Client: The site on UreF, a bacterial urease accessory protein, mixes exposed hydrophobic side chains with acidic and basic ones, mostly along helices. How does a nanobody cover the greasy patches while satisfying the charges?

The target is: MDEHEAFLTALQIGDSFFPSGAFAYSSGLETYVFDGRVADRVSLTAFIESYLVGLVARCDLLFVKLSHTASCRPDPDEIGRLDHLLHAMKLPAELRAASMQMGRQFLQAMAGLYPSSVLQSLLRNLEARNLDGHHPVIFGAVCGATGIKTETTLLTYLYSTVSSLVSAGVRLIPLGPSDGQLAINHLKPLIARIAKEAEHLGEEDIAGFAPAVEIRSMQHEHLPVRLFKS

The starting nanobody is: EVQLQESGGGLVQAGGSLRLSCAASGSSSDFLTMGWYRQAPGKQREVVAVILSTGETEYVDSVKGRFTISRDNAKNTVYLQMNSLKPEDTAVYYCNVIRYSIRLGSEWGKGTLVTVSS

Backbone model:
């Protein structure tokens, strides 16, 4: 794939119209909206900042990067290992289910667009239950297999995440389309910085449960606890 | 590691004013959004005010026009000016900061009690 086609593919993948499934349900955004904690563009922007720095940058994005590297070698056993590792790390069952649904939908869409033996092999392994099919691992593997470079893969994943959350926010809160664009524009420097730093990180940098506990508490009604429970 | 130090709470009569501050200590860090939250006895913690790194702010409706959030990025400090205090503002007030770090994303202070007497 030439550089221009890879860029256009990244634009297609990052578009809010690309099939992404029930992402909004897995983020906890609906709970925060019902609680009145997210009610306008500023609070929506703050929610997305917390989600990016607390969950995505520390876990999911690193799996995207590692899976992308494994796909470029290629190393299908490493892709499978990363997939199962992420499965074990996604303790809330609702997050696991959403991640696997999104991964399946993404792989099916991309396999329909690109004649690739790598994508068909991934799809066969998913159908055979040899993969759990978590979206970050699948996303990285597909981008690597289609020739999208590491930096573009990370930026596209982050942008797609932000775009999906903003789209959900516009549906859940009385925001206009200009408010969504203002939120995205505010977040671009953070997206760029997270992607740049992630290029130099490895598996040893994946955060444990201490940072993830804070994010899960923010996504849940257990915030009355001084430390996010009771 | 980031530690948050809140100050400015206390007892005040209705109609009075207090100014809360929360300084983030530790190594240099990129703080994103800062905010003030409160928790009254028997109630859930609620957002009071939020300020983005750009200075844009939002407030819960019950404090609009009475409370003002501000920040000093050079000192990594967020402030809450609370005017025209009412007994229903009685709560433990917590500061929250969101910062980008591989190890930490969101930090909470220990809280400072504000009591508004009639």
């Amino acid at each position: 794939m030439d550089e221009h086609e890879a860029f256009l593919t990244a634009l297609q993948i990052g578009d809010s119209f690309f099939p992404s499934g029930a992402f909004a349900y897995s983020s906890g955004l609906e709970t925060y909206v019902f609680d009145g904690r997210v009610a306008d563009r500023v609070s929506l922007t703050a929610f997305i900042e917390s989600y990016l720095v607390g969950l995505v940058a520390r876990c999911d994005l690193l799996f995207v990067k590692l899976s992308h590297t494994a796909s470029c070698r290629p190393d299908p056993d490493e892709i499978g290992r990363l997939d199962h590792l992420l499965h074990a790390m996604k303790l809330p069952a609702e997050l696991r289910a959403a991640s696997m649904q999104m991964g399946r939908q993404f792989l099916q869409a991309m396999a329909g667009l690109y004649p690739s033996s790598v994508l068909q092999s991934l799809l066969r392994n998913l159908e055979a239950r040899n993969l759990d099919g978590h979206h970050p691992v699948i996303f990285g593997a597909v981008c690597g297999a289609t020739g999208i470079k590491t930096e573009t893969t990370l930026l596209t994943y982050l942008y797609s995440t932000v775009s999906s959350l903003v789209s959900a926010g516009v549906r859940l809160i009385p925001l206009g389309p200009s408010d969504g664009q203002l939120a995205i524009n505010h977040l671009k420097p953070l997206i760029a910085r997270i992607a740049k730093e992630a290029e130099h990180l490895g598996e040893e940098d994946i955060a444990g449960f201490a940072p993830a506990v804070e994010i899960r508490s923010m996504q849940h009604e257990h915030l009355p606890v001084r430390l996010f429970k009771s | 590691e980031v530690q948050l130090q809140e100050s400015g709470g206390g007892l005040v009569q209705a109609g009075g004013s207090l100014r809360l501050s929360c300084a983030a200590s530790g190594s240099s860090s990129d703080f994103l959004t800062m905010g003030w939250y409160r928790q009254a006895p028997g109630k859930q913690r609620e957002v009071v005010a939020v300020i983005l790194s750009t200075g844009e702010t939002e407030y819960v409706d019950s404090v609009k026009g009475r409370f003002t959030i501000s920040r000093d990025n050079a000192k990594n400090t967020v402030y809450l000016q609370m005017n025209s205090l009412k007994p229903e503002d009685t709560a433990v007030y917590y500061c929250n900061v969101i910062r980008y770090s591989i190890r930490l994303g969101s930090e909470w202070g220990k809280g400072t009690l504000v009591t508004v007497s009639s």

Consultant: All structures and outcomes here are computed predictions, untested by experiment. Numbering is sequential along each chain, not an antibody scheme. Initially, binder D30 and E56 form salt bridges with target R193 and R41, while binder L32, L52 and Y100 cover hydrophobic patches. Each trial modifies the working design, the best so far.

Client: Do E to Q at position 56 and G to W at position 105 compromise recognition?

Consultant: Yes, predicted recognition is badly compromised, and no reliable pose emerges. In CDR2, glutamine removes the charge paired with target R41. In CDR3, tryptophan replaces a glycine grazing target V53 and R58. This trial cannot separate their effects.

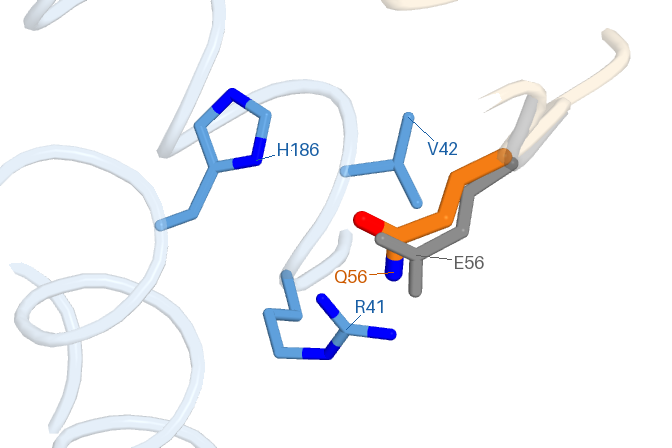
E to Q at position 56, overlaid on the earlier pose, with the old side chain gray, the new orange, and target R41, V42 and H186 blue. Only one of the repeated predictions is pictured each time, with dashes for its possible hydrogen bonds; only those that persist from model to model count as bonds in the text.

Client: Describe the change in predicted affinity from E to Q at position 56 alone.

Consultant: Predicted affinity falls sharply, again without a dependable pose. Glutamine is about glutamate's size but neutral, so the salt bridge to target R41 appears important.

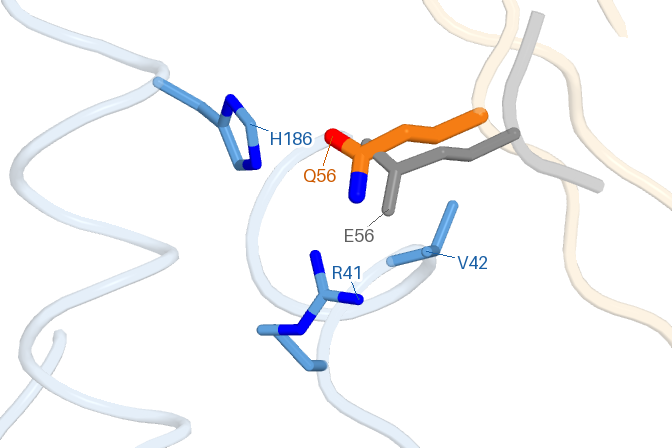
E to Q at position 56, near target R41, V42 and H186.

Client: If I drop L to I at position 52 from the panel, do I miss a better binder?

Consultant: No, predicted binding declines steeply. Binder L52 in CDR2 rests against target V42, T45 and H186, whereas the variant cannot be placed confidently. Isoleucine branches nearer the backbone and may fit this patch poorly.

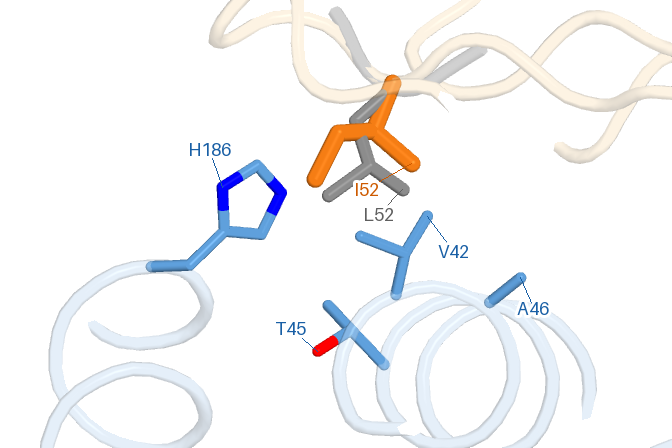
L to I at position 52, overlaid on the earlier pose beside target V42, T45 and H186.

Client: With G to W at position 105 and S to N at position 106, would binding suffer?

Consultant: No, predicted binding improves, and both enter the working design. Binder W105 covers target V53, G54, R58 and M218, far more than glycine reaches, while position 106 makes no lasting contact either way. The pose shifts, costing binder Y100 its contact with target V53 and binder R103 its backbone hydrogen bond to target R58. Added packing is a plausible explanation, though neither substitution is isolated.

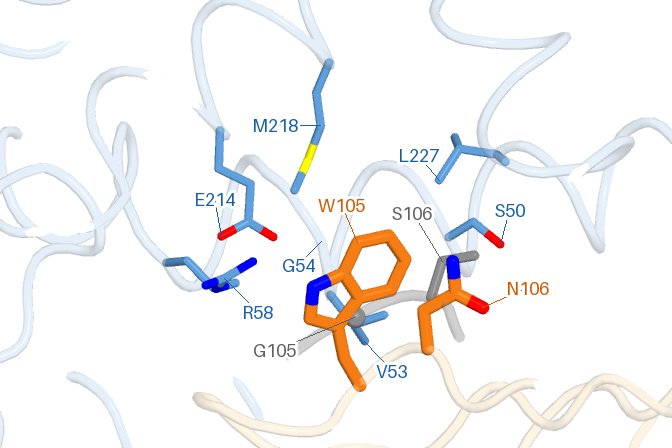
G to W at position 105 and S to N at position 106, with target V53, G54, R58 and M218.

Client: Is E to H at position 58 harmful or helpful?

Consultant: Very helpful, the predictions suggest, so it is carried forward. Binder E58 in CDR2 lies against target V42 and the like-charged D40. In a shifted pose, histidine keeps both contacts, hydrogen bonds to D40 and reaches target S43. Exchanging repulsion for a hydrogen bond probably explains the gain.

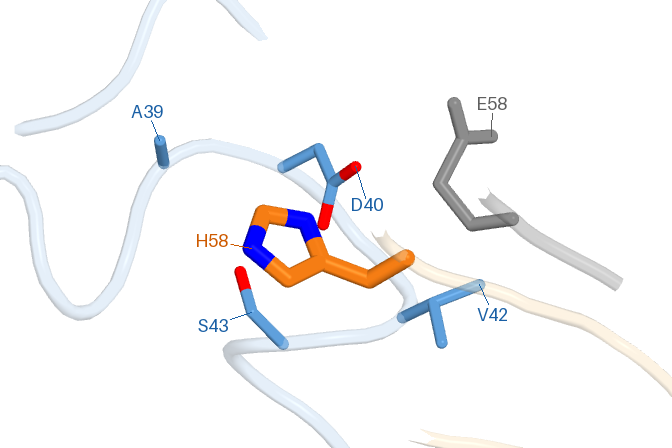
E to H at position 58, near target D40, V42 and S43.

Client: Does W to Y at position 105 compromise recognition?

Consultant: Yes, predicted recognition weakens. Tryptophan lies across target V53, G54 and R58, but tyrosine finds no stable contact as the pose moves. Its smaller ring seemingly cannot span that surface, so W105 stays.

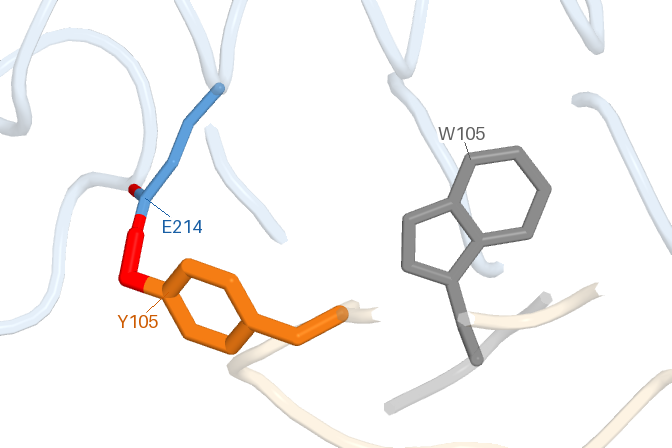
W to Y at position 105, with the old binder overlaid on the new pose and target E214 shown.

Client: How does predicted affinity respond to Y to F at position 100 with N to E at position 106?

Consultant: Predicted affinity holds about steady, so neither is adopted. In CDR3, phenylalanine loses tyrosine's hydrogen bond to target E197, still touches target R193, I194 and E197, and trades target V53 for L190. Binder E106 newly contacts target R226. The effects may be small or may cancel.

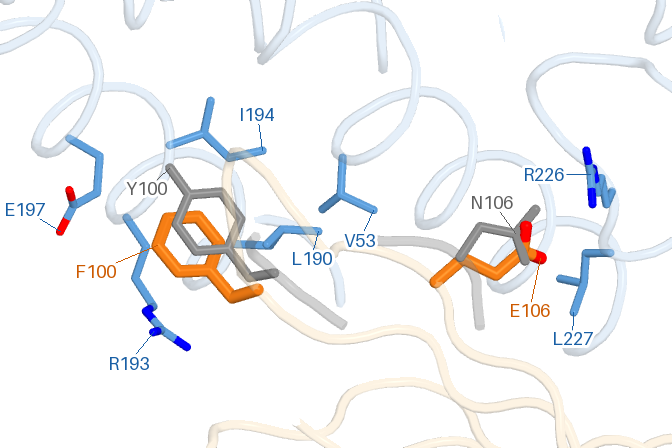
Y to F at position 100 and N to E at position 106, with target L190, I194, E197 and R226.

Client: Would omitting L to I at position 32 with Y to R at position 100 mean missing a better binder?

Consultant: No, modelled binding is far weaker, with no trustworthy pose. Binder L32 in CDR1 sits against target E49 and L190, where different branching may fit badly. Arginine also replaces an aromatic ring with positive charge beside target R193. Either could be responsible.

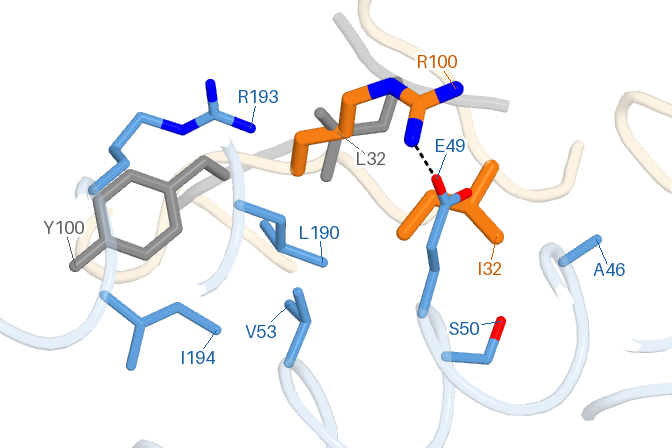
L to I at position 32 and Y to R at position 100, with target E49, L190 and R193.

Client: Would binding suffer from T to K at position 54 and W to S at position 105?

Consultant: Yes, binding is expected to suffer. Binder T54 in CDR2 leans on target H186, which lysine only brushes. Serine retains target V53 but loses G54 and R58. That fits a need for bulk at position 105, although lysine may share the blame.

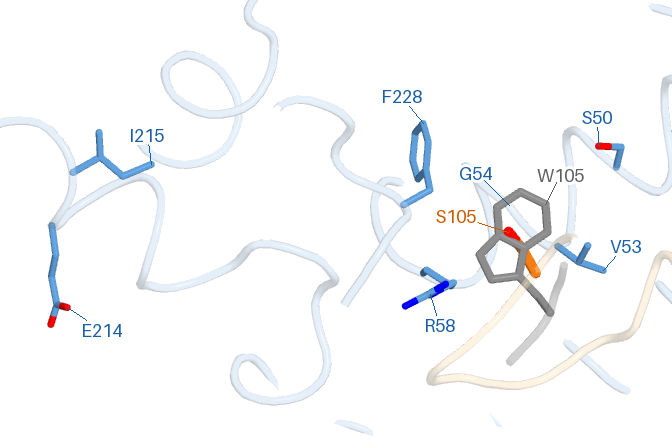
W to S at position 105, with target V53, G54 and R58.

Client: Is T to H at position 33 with Y to F at position 100 harmful or helpful?

Consultant: Helpful, by prediction, and both join the working design. Binder T33 in CDR1 hydrogen bonds to target E49, including through the backbone. Histidine gives up the backbone bond but bonds to target E49 and S50 and rests on A46. Binder F100 again exchanges target V53 for L190 and loses the E197 hydrogen bond, while binder L32 gains target V53 in the shifted pose. Histidine may suit this polar patch, but its contribution is not isolated.

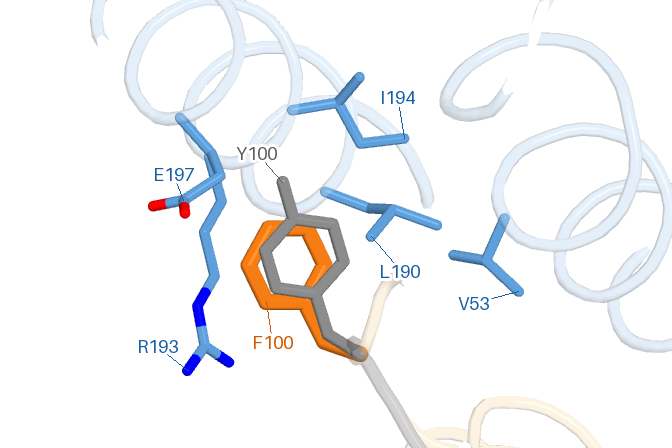
Y to F at position 100, near target V53, L190, R193, I194 and E197.

Client: Do H to N at position 33 and E to R at position 56 compromise recognition?

Consultant: Yes, predicted recognition deteriorates severely, leaving the pose uncertain. Asparagine may be too short to bridge target E49 and S50, and arginine puts a like charge where glutamate pairs with target R41. Merely neutralizing position 56 is costly, so reversal probably contributes.

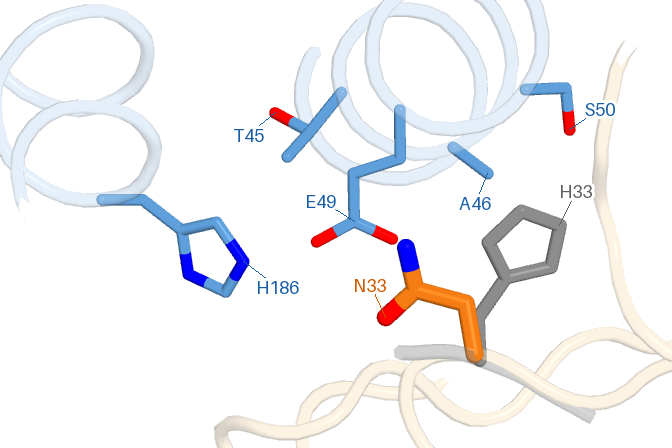
H to N at position 33, overlaid on the earlier pose beside target A46, E49 and S50.

Client: Describe the effect of L to F at position 32 with F to M at position 100.

Consultant: Predicted affinity drops steeply, and no convincing pose remains. Binder L32 contacts target E49, V53 and L190, while binder F100 covers target L190, R193, I194 and E197. A ring might crowd the first site, and flexible methionine might cover the second poorly.

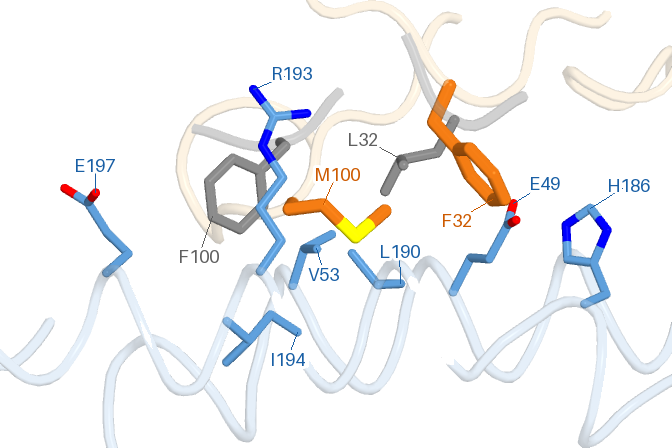
L to F at position 32 and F to M at position 100, overlaid on the earlier pose beside target E49, V53, L190 and I194.

Client: If I skip L to I at position 52 with R to A at position 99, do I miss a better binder?

Consultant: No, predicted binding declines. A shifted pose survives, with isoleucine keeping target V42 and H186 but losing T45 and A46, consistent with a poorer fit. Position 99 in CDR3 only skims target V53 either way, so its contacts say little about its role.

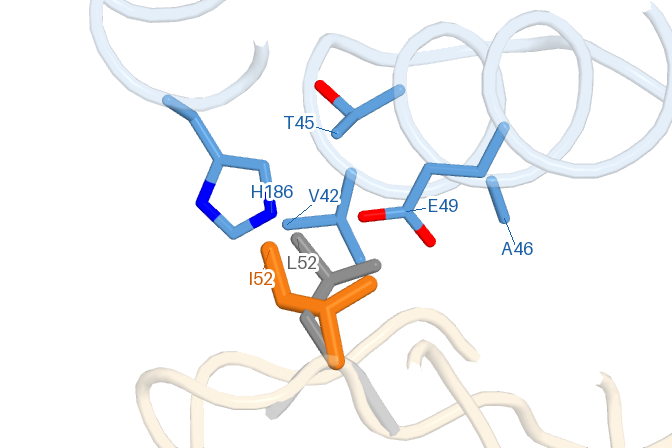
L to I at position 52, near target V42, T45, A46 and H186.

Client: With D to N at position 30 and L to F at position 52, would binding suffer?

Consultant: Yes, modelled binding suffers greatly, with no reliable placement. Asparagine removes the CDR1 charge that pairs with target R193, and phenylalanine may overfill leucine's space between target V42 and H186. Their shares are unknown.

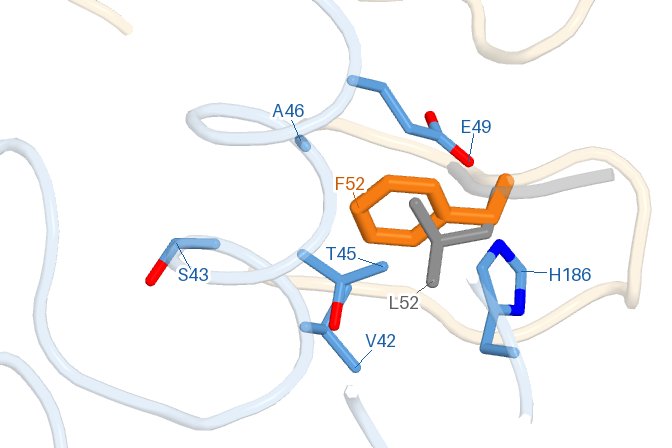
L to F at position 52, overlaid on the earlier pose beside target V42, T45, A46 and H186.

Client: Is H to W at position 33 with F to W at position 100 harmful or helpful?

Consultant: Very harmful, according to the prediction, which offers no credible pose. Tryptophan may fail to reproduce histidine's bonds to target E49 and S50, or be too large for phenylalanine's place against target L190 and I194.

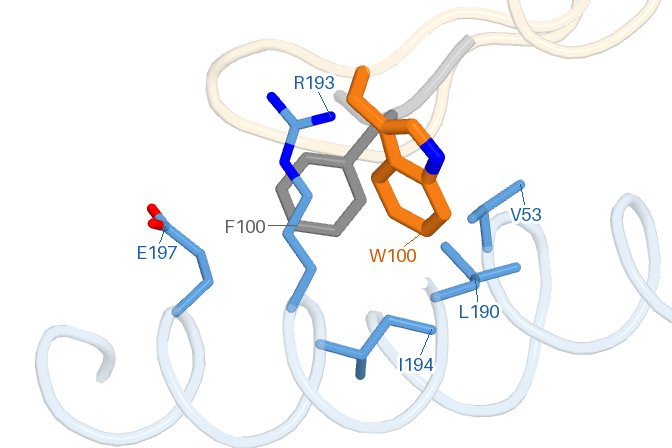
F to W at position 100, overlaid on the earlier pose beside target L190, R193, I194 and E197.

Client: Do H to K at position 58 and F to Q at position 100 compromise recognition?

Consultant: Yes, predicted recognition is far poorer, and the pose is unresolved. Lysine could complement target D40 yet may miss histidine's fit against target V42 and S43. Glutamine replaces the ring on target L190 and I194 with a polar group. Either may account for the loss.

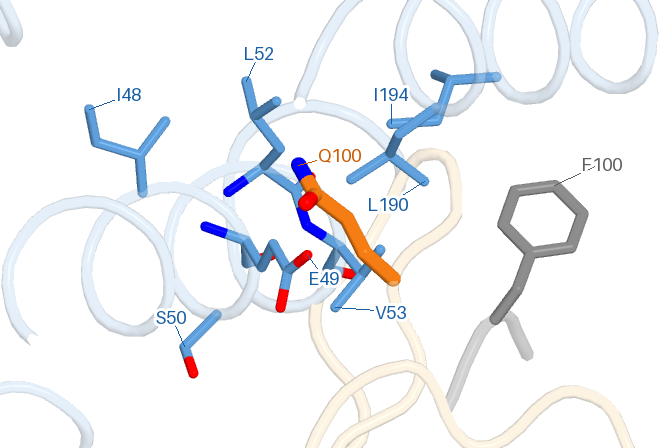
F to Q at position 100, overlaid on the earlier pose beside target V53, L190 and I194.

Client: Which design comes out best?

Consultant: It carries T to H at position 33, E to H at position 58, Y to F at position 100, G to W at position 105 and S to N at position 106. It is predicted to bind far better than the start, with a confidently modelled interface.

Its sequence is: EVQLQESGGGLVQAGGSLRLSCAASGSSSDFLHMGWYRQAPGKQREVVAVILSTGETHYVDSVKGRFTISRDNAKNTVYLQMNSLKPEDTAVYYCNVIRFSIRLWNEWGKGTLVTVSS

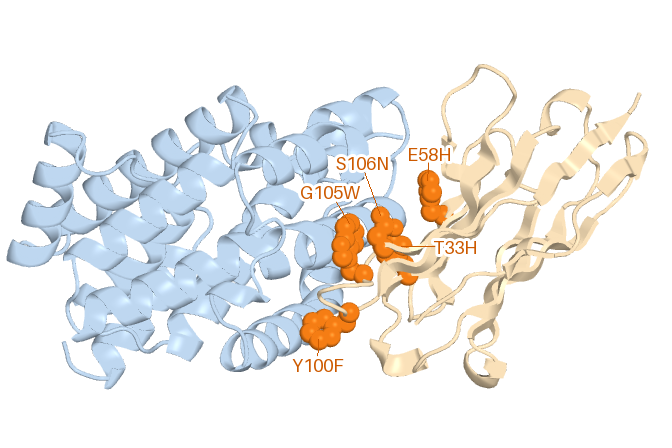
The final complex, with the target pale blue, the binder pale orange and side chains differing from the start as orange spheres.

Client: What does this target want from a binder?

Consultant: The predictions favor matched polar partners around closely fitted hydrophobic side chains. Single substitutions support an acid at binder position 56 facing target R41, histidine at 58 beside target D40, leucine at 52 against target V42 and T45, and tryptophan at 105 across target V53, G54 and R58.

Paired substitutions suggest, less firmly, binder D30 for target R193, binder H33 for target E49 and S50, and binder L32 with phenylalanine or tyrosine at 100 around target L190 and I194. The predictions argue against removing the charge at binder position 56, an acid at 58, altered branching at 52 and smaller residues at 105. Bulk appears welcome at 105, but every variant with phenylalanine at 32 or 52, or tryptophan at 33 and 100, is predicted to bind far worse.